# Side-chain replacements in a minibinder against a NifU family protein

Target, a NifU family protein: MNDLYERVDKALDEIRPYIHSHAGDVNIVDVSEDGVVKIQMVGTCHGCPMSMLTLRLGIERILIDKVEGVTSVISIRPDEIDFDEIESPNAATS

Starting minibinder: SSIEDLIDYLIDYFRDDDDMRSNFELIKNMVRGIGDFSPDDRRELMDKLASIIRAAEDGRYEEVFEIVIEVVVKLFSIIIDKINQ

In silico complex, binder last:
């Protein structure tokens, strides 16, 4: 259970060479104890948005299929991942 | 190999579509990295690549993309399984 992060990271490491050769990378943002994995695809593909989607969907599916304990995978855009900041409890909104 | 022959056909078929061609170049790179396939994996990959070719020639491009994902997932799975074994 508490080694789920390591198993996810190991699976990703095995395929990273191919992700790198395709001008991309993948970072683990978070792995929850209930098996929700948050990843971030990194890299630029000029004019190739479908090939980045191919990598993302393939990675998401393989983590669920091959890594025991993974129940779902969420891909985080760069501007979405900064909001795991808990120290800013803005209570001005409802 | 006959797997690479089908992939090379698709790379050429999509030579003017950088996005789709890039998908098959990724697939080719993974196939080369794996090297050898079990008879069952080879058959499954050949079947999926043939299905991609049929879909592409029929103009069913959403289906092409869906099967591309299946191939990528299968190849990732093979890579992970070989190293974990």
């Amino acid at each position: 259970m508490n080694d789920l992060y390591e198993r996810v990271d190991k699976a990703l490491d095995e395929i990273r060479p191919y992700i790198h050769s395709h001008a991309g990378d993948v970072n683990i943002v978070d792995v929850s104890e209930d098996g929700v994995v948050k990843i971030q695809m990194v890299g630029t593909c000029h004019g190739c948005p479908m090939s980045m989607l191919t990598l993302r969907l393939g990675i998401e599916r393989i983590l669920i299929d091959k890594v025991e304990g993974v129940t779902s995978v969420i891909s985080i855009r760069p501007d979405e991942i900064d909001f795991d900041e808990i120290e800013s409890p803005n209570a001005a909104t409802s | 190999s006959s797997i690479e022959d089908l992939i090379d056909y698709l790379i050429d078929y999509f030579r003017d579509d950088d996005d789709m061609r890039s998908n098959f170049e990724l697939i080719k790179n993974m196939v080369r990295g794996i090297g050898d396939f079990s008879p069952d994996d080879r058959r499954e990959l050949m079947d999926k690549l043939a299905s991609i070719i049929r879909a592409a020639e029929d103009g069913r491009y959403e289906e092409v993309f869906e099967i591309v994902i299946e191939v990528v997932v299968k190849l990732f799975s093979i890579i992970i399984d070989k190293i974990n074994q």

All structures here are computed, and every effect on binding is a prediction drawn from them rather than a measurement.

## The contact faces of binder helices 2 and 4

Round 1. With F65I, V72N and I80R, the binder is predicted to bind far less avidly than the starting design, which remains the incumbent. In the incumbent, these helix 4 positions supply nonpolar contacts: Phe65 to target Met50, Leu53, Thr54 and Leu57, Val72 to target Thr54, and Ile80 to target Ile15 and Lys66. The variant docks differently, with Ile65 near target Ile15, Asn72 hydrogen-bonded to the target Met50 backbone, and Arg80 lacking a stable partner. Two polar side chains and a lost ring plausibly disrupt a hydrophobic face.

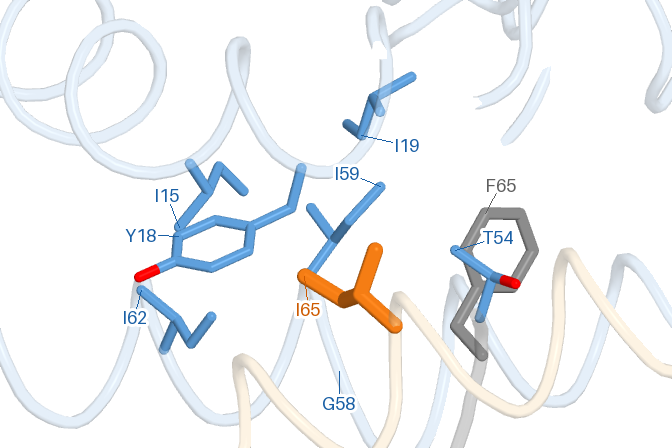
F65I, with the old binder superimposed on the new pose, showing the old side chain in gray, the new in orange, and target residues including Ile15, Thr54 and Gly58 in blue. The close-ups each come from a single predicted structure, whose polar contacts are dashed; the description keeps to bonds found in a majority of the models.

Round 2. Relative to the incumbent, the D19E, L26E and D81K variant is predicted to bind far worse. No reliable docking emerges, so any explanation rests on the old contacts. Binder Asp19 hydrogen-bonds to the target Met50 backbone, Leu26 lies against target His22 and Leu55, and Asp81 forms a salt bridge with target Lys66. Glu26 may bury a charge, while Lys81 would face a like charge.

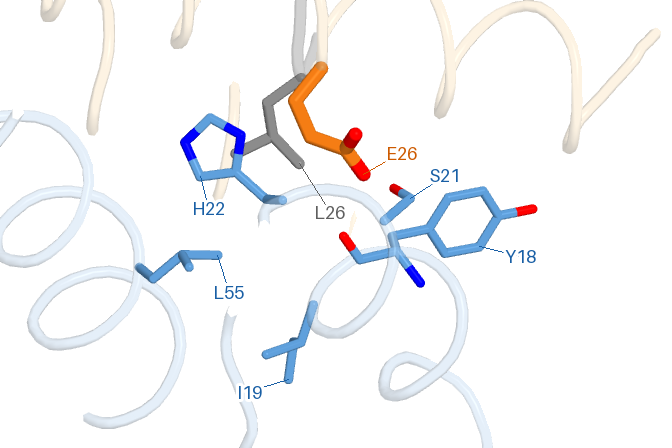
L26E, with the variant overlaid on the earlier pose, near target Tyr18, His22 and Leu55.

Round 3. In the M20F and F76M variant, the predicted interaction is strengthened, and both replacements enter the incumbent. Binder Phe20 reaches target Met50, whereas Met20 has no consistent partner. Binder Met76 keeps the contacts of Phe76 with target Ile15, Gly58, Ile59 and Ile62, and adds Leu55. A flexible chain may follow this hydrophobic hollow better than a rigid ring, although the round does not separate the two replacements.

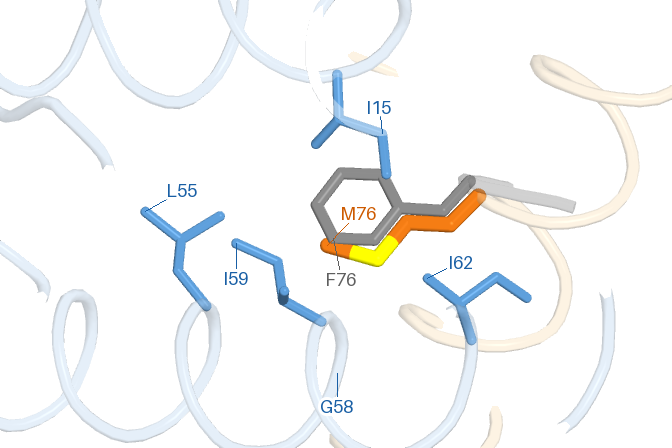
F76M among target Ile15, Leu55, Gly58, Ile59 and Ile62.

## Binder helix 2 beside target His22 and Met50

Round 4. Consider L26A with I34T, a pair expected to worsen binding greatly. The incumbent stays, and the variant has no dependable placement. Binder Ile34 only grazes target Tyr18, whereas Leu26 rests against target His22 and Leu55. Alanine is probably too short to fill that space, though a cost from I34T cannot be excluded.

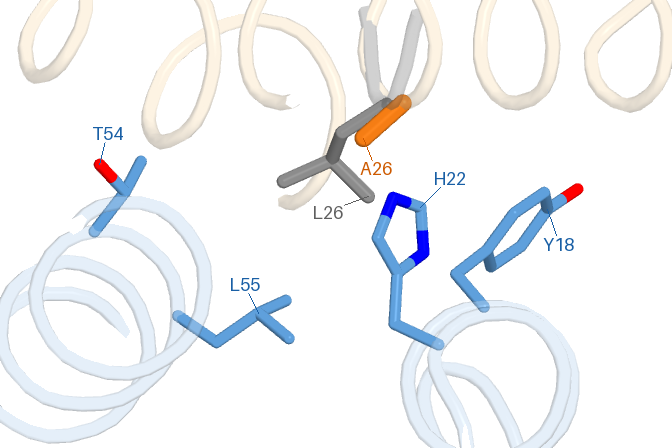
L26A, with the variant overlaid on the earlier pose, near target His22 and Leu55.

Round 5. For D19L with L26T, the computed verdict is an impaired binder, and neither is kept. Binder Leu19 touches target Pro49 and Met50 but cannot make the aspartate's hydrogen bond to the Met50 backbone. Thr26 trades packing against target His22 and Leu55 for a hydrogen bond to that histidine, and binder Ser22 gains hydrogen bonds to target Ser51. These new polar contacts apparently do not repay the losses.

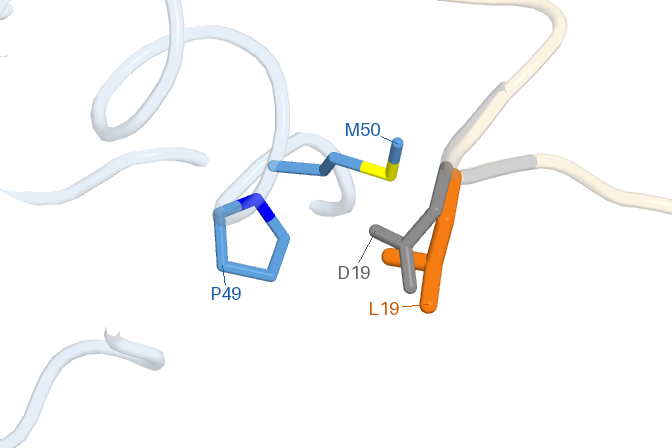
D19L beside target Pro49 and Met50, with the old binder superimposed on the new pose.

Round 6. The replacements are D18T and L26A, and predicted affinity falls sharply, leaving the incumbent in place. Binder Asp18 only brushes target Gly47 and Cys48. As in round 4, the complex cannot be modelled with confidence. The shared loss of Leu26 packing against target His22 and Leu55 is the simplest explanation, although neither round tests L26A alone.

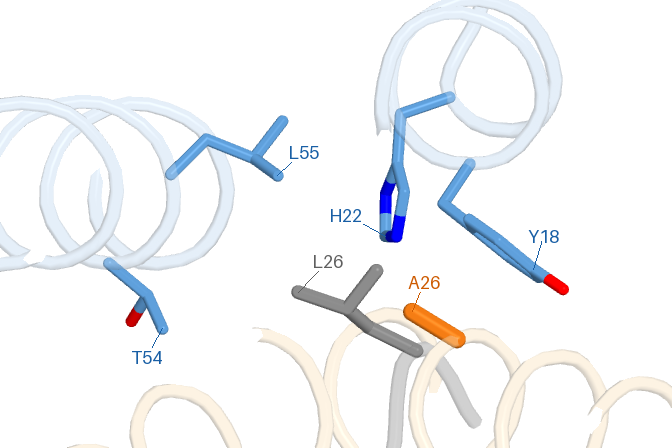
L26A with target Tyr18, His22, Thr54 and Leu55.

## Around target Thr54 and Glu14

Round 7. With F65Y and I69L, the binder is expected to bind much as before, and the incumbent is retained. Binder Tyr65 keeps target Met50 but exchanges Leu53 and Leu57 for packing and a hydrogen bond with Thr54. Binder Leu69 keeps target Leu57 and loses Thr54. Both replacements roughly conserve size and character, which may let the contacts redistribute at little cost.

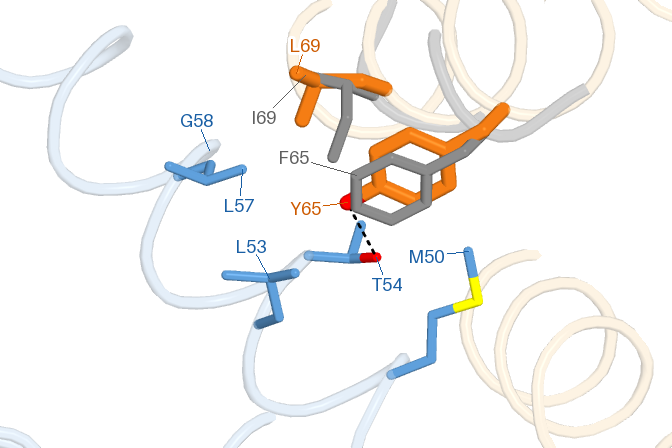
F65Y and I69L with target Met50, Leu53, Thr54 and Leu57.

Round 8. Compared with the incumbent, the N23D, I83V and N84F variant is predicted to bind worse and is dropped. Binder Asp23 still hydrogen-bonds to target Thr54 and adds a bond to Ser51, but both it and binder Phe20 lose contact with target Met50. At the end of helix 4, Val83 adds target Lys10 to its Glu14 contact, and Phe84 meets target Lys10 and Ala11. These peripheral gains may not offset looser packing around Met50 or the cost of partly burying a carboxylate.

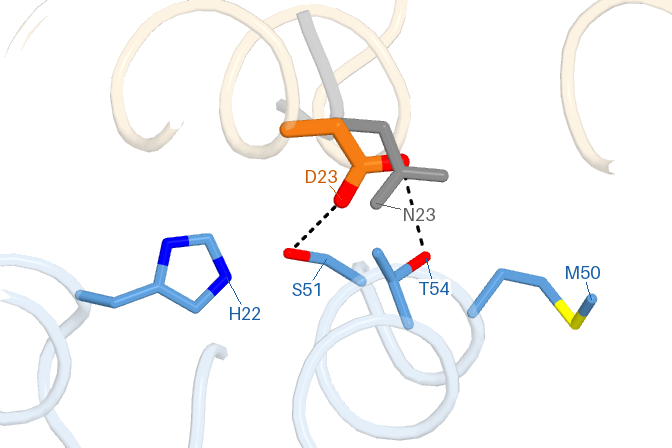
N23D with target Met50, Ser51 and Thr54.

Round 9. In the I79D, D81E and N84K variant, the modelled interaction is greatly weakened, so the incumbent stands. The variant's binding geometry is uncertain. Binder Ile79 lies against target Glu14 and Tyr18, where aspartate would remove nonpolar surface and bring two negative charges together. Lys84 could similarly be repelled by target Lys10, while Glu81 keeps the charge suited to target Lys66.

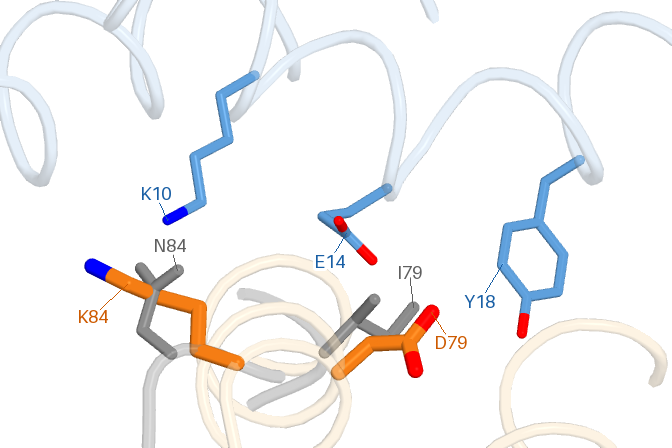
I79D and N84K, with the variant overlaid on the earlier pose, near target Lys10, Glu14 and Tyr18.

## The rim and center of the two-helix face

Round 10. Consider S22T with I34R, which is predicted to leave binding about the same and is not carried forward. Binder Thr22 contacts target Cys48 as serine does, and Arg34, like isoleucine, only skims target Tyr18. Tolerance of so different a side chain suggests that position 34 lies mostly outside the interface.

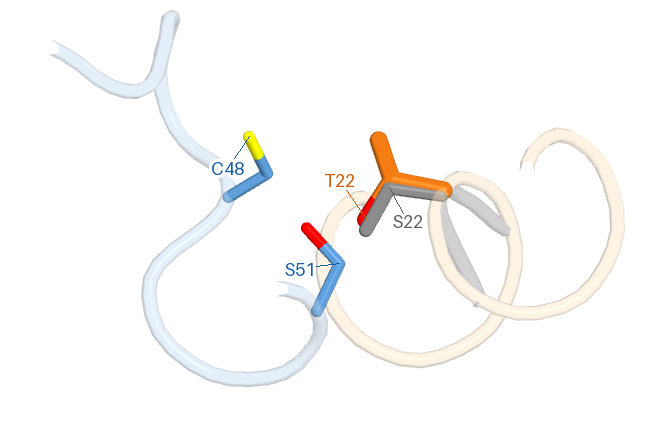
S22T beside target Cys48 and Ser51.

Round 11. For L26M, I69A and D81E, the predicted verdict is a severely impaired binder, and the incumbent is unchanged. Binder Met26 still meets target His22 and Leu55, and Glu81 preserves the salt bridge to target Lys66. Ala69, however, gives up nearly all of the isoleucine's contact with target Thr54 and Leu57, and binder Asn23 loses target Met50. A gap at position 69 is a plausible but unisolated cause, and new hydrogen bonds from binder Asp19 and Ser22 do not appear to compensate.

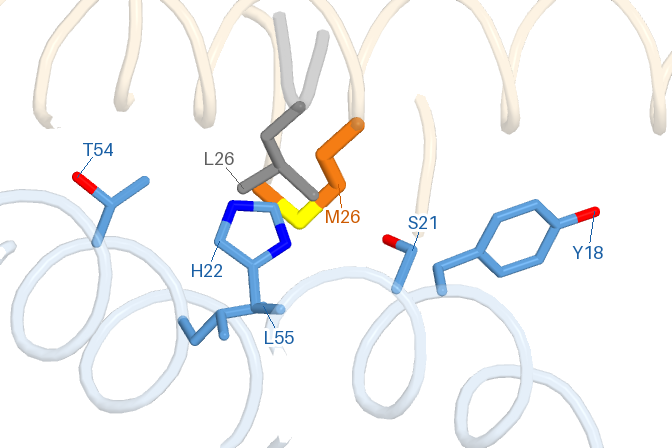
L26M with target Tyr18, His22 and Leu55.

Round 12. The replacements are D19I, V68S and I80W; computed affinity is much worse, and none is kept. Binder Ile19 touches target Met50 without the backbone hydrogen bond, and position 68 stays marginal to target Thr54. Trp80 contacts target Ala11 and Lys66 instead of Ile15 and Ile62, suggesting that the ring is too large for the isoleucine's site. Binder Ile69 and Ile79 also lose target Thr54 and Glu14, respectively.

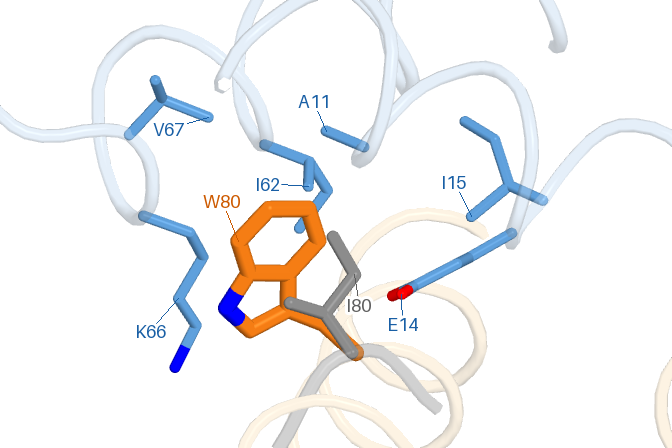
I80W with target Ala11, Ile15, Ile62 and Lys66.

## Binder helix 4 along the target helices

Round 13. With D19L, F20M and M76I, the binder is expected to bind far less avidly, and the incumbent holds. No trustworthy arrangement of the complex is found. The first two replacements remove a hydrogen-bonding group and a ring that engage target Met50. Isoleucine at binder position 76 branches near the backbone and may not reach among target Ile15, Leu55 and Ile59 as methionine does.

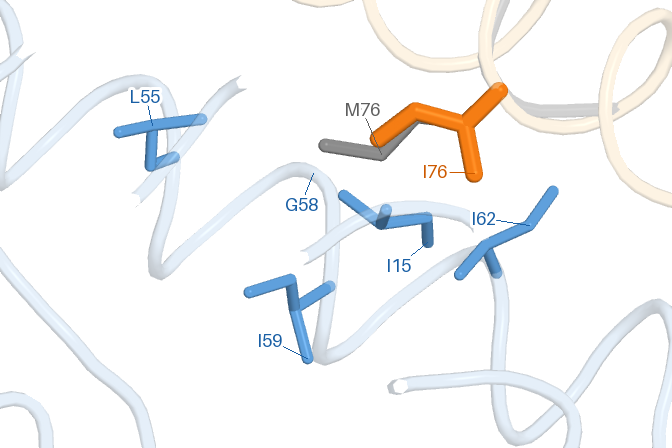
M76I, with the variant overlaid on the earlier pose, among target Ile15, Leu55, Gly58, Ile59 and Ile62.

Round 14. Relative to the incumbent, the A50S, V68I and I83A variant is predicted to bind better, and it becomes the new incumbent. Binder position 50, in helix 3, has no persistent target contact before or after. Ile68 remains at the fringe of target Thr54, and Ala83 keeps the contact with target Glu14. The contacts do not explain the gain.

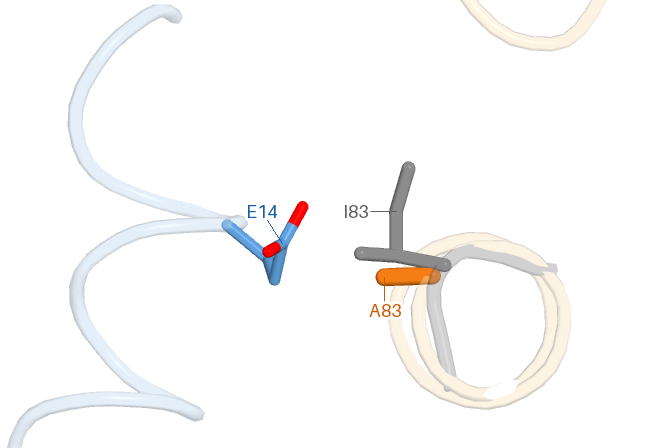
I83A beside target Glu14.

Round 15. In the N29F and M76Y variant, the interaction is predicted to be much weaker, and both are discarded. Binder Phe29 keeps target Tyr18 and adds Ser21, whereas Tyr76 loses target Leu55. Elsewhere, binder Ser22 gains a hydrogen bond to target Ser51, and binder Asn23 loses target Met50. A rigid ring bearing a hydroxyl may suit the nonpolar hollow poorly, though N29F could contribute.

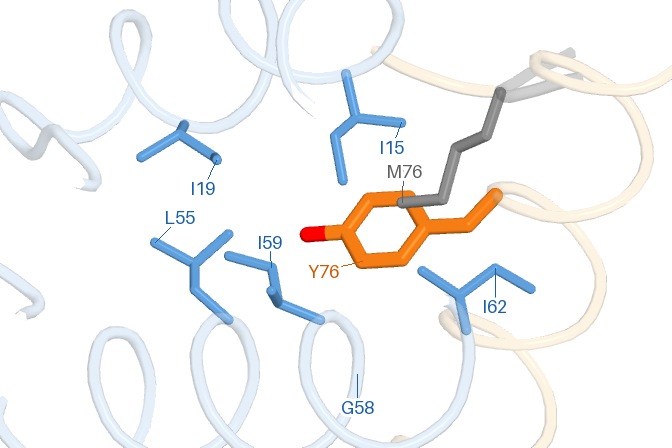
M76Y among target Ile15, Leu55, Gly58, Ile59 and Ile62.

Round 16. Consider F20M with I69V, which is expected to leave binding essentially unchanged and does not displace the incumbent. Binder Met20 loses steady contact with target Met50, and Val69 keeps target Leu57 but not Thr54 or Arg61. The lost contacts therefore seem dispensable here, which hints, without proof, that F76M matters more than M20F in round 3.

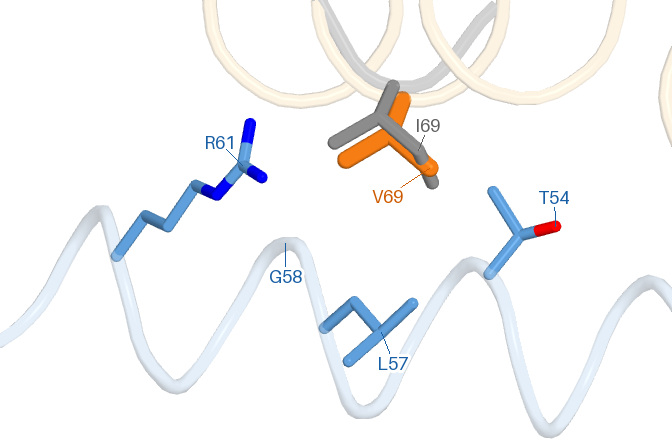
I69V with target Thr54, Leu57 and Arg61.

## The interface as a whole

The best design is the round 14 incumbent, which carries M20F, A50S, V68I, F76M and I83A and is predicted to bind far better than the starting design, with a confidently modelled interface.

Final minibinder: SSIEDLIDYLIDYFRDDDDFRSNFELIKNMVRGIGDFSPDDRRELMDKLSSIIRAAEDGRYEEVFEIIIEVVVKLMSIIIDKANQ

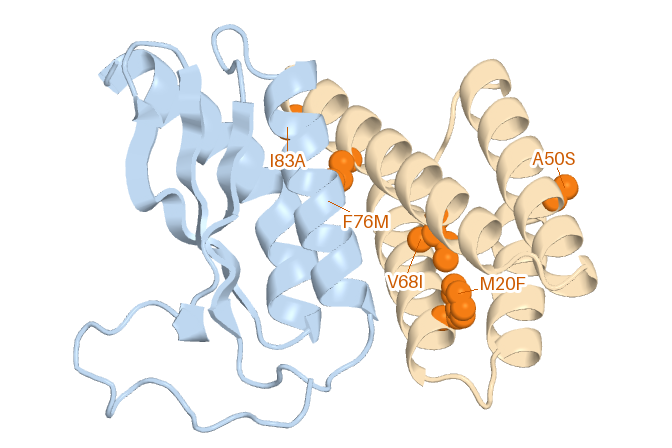
The final complex, with the target in pale blue, the binder in pale orange, and side chains that differ from the start as orange spheres.

Because every round combines replacements, preferences at single positions are inferences. The predictions favor a continuous nonpolar face on binder helix 4, centered on a flexible Met76 in the hollow formed by target Ile15, Leu55, Gly58, Ile59 and Ile62. Along that face they favor an aromatic residue at 65, isoleucine, leucine or valine at 69, valine at 72, and isoleucines at 79 and 80, with an acidic residue at 81 facing target Lys66.

On binder helix 2, they favor Leu26 against target His22 and Leu55, Asp19 bonded to the target Met50 backbone, and a neutral Asn23 bonded to target Thr54. Binder positions 20, 22, 34 and 83 appear more permissive.

The predictions disfavor charged or polar residues at binder positions 26, 72, 79 and 80, alanine at 26 or 69, nonpolar residues at 19, isoleucine or tyrosine at 76, and tryptophan at 80. They favor preserving this central packing over adding hydrogen bonds or contacts at the rim.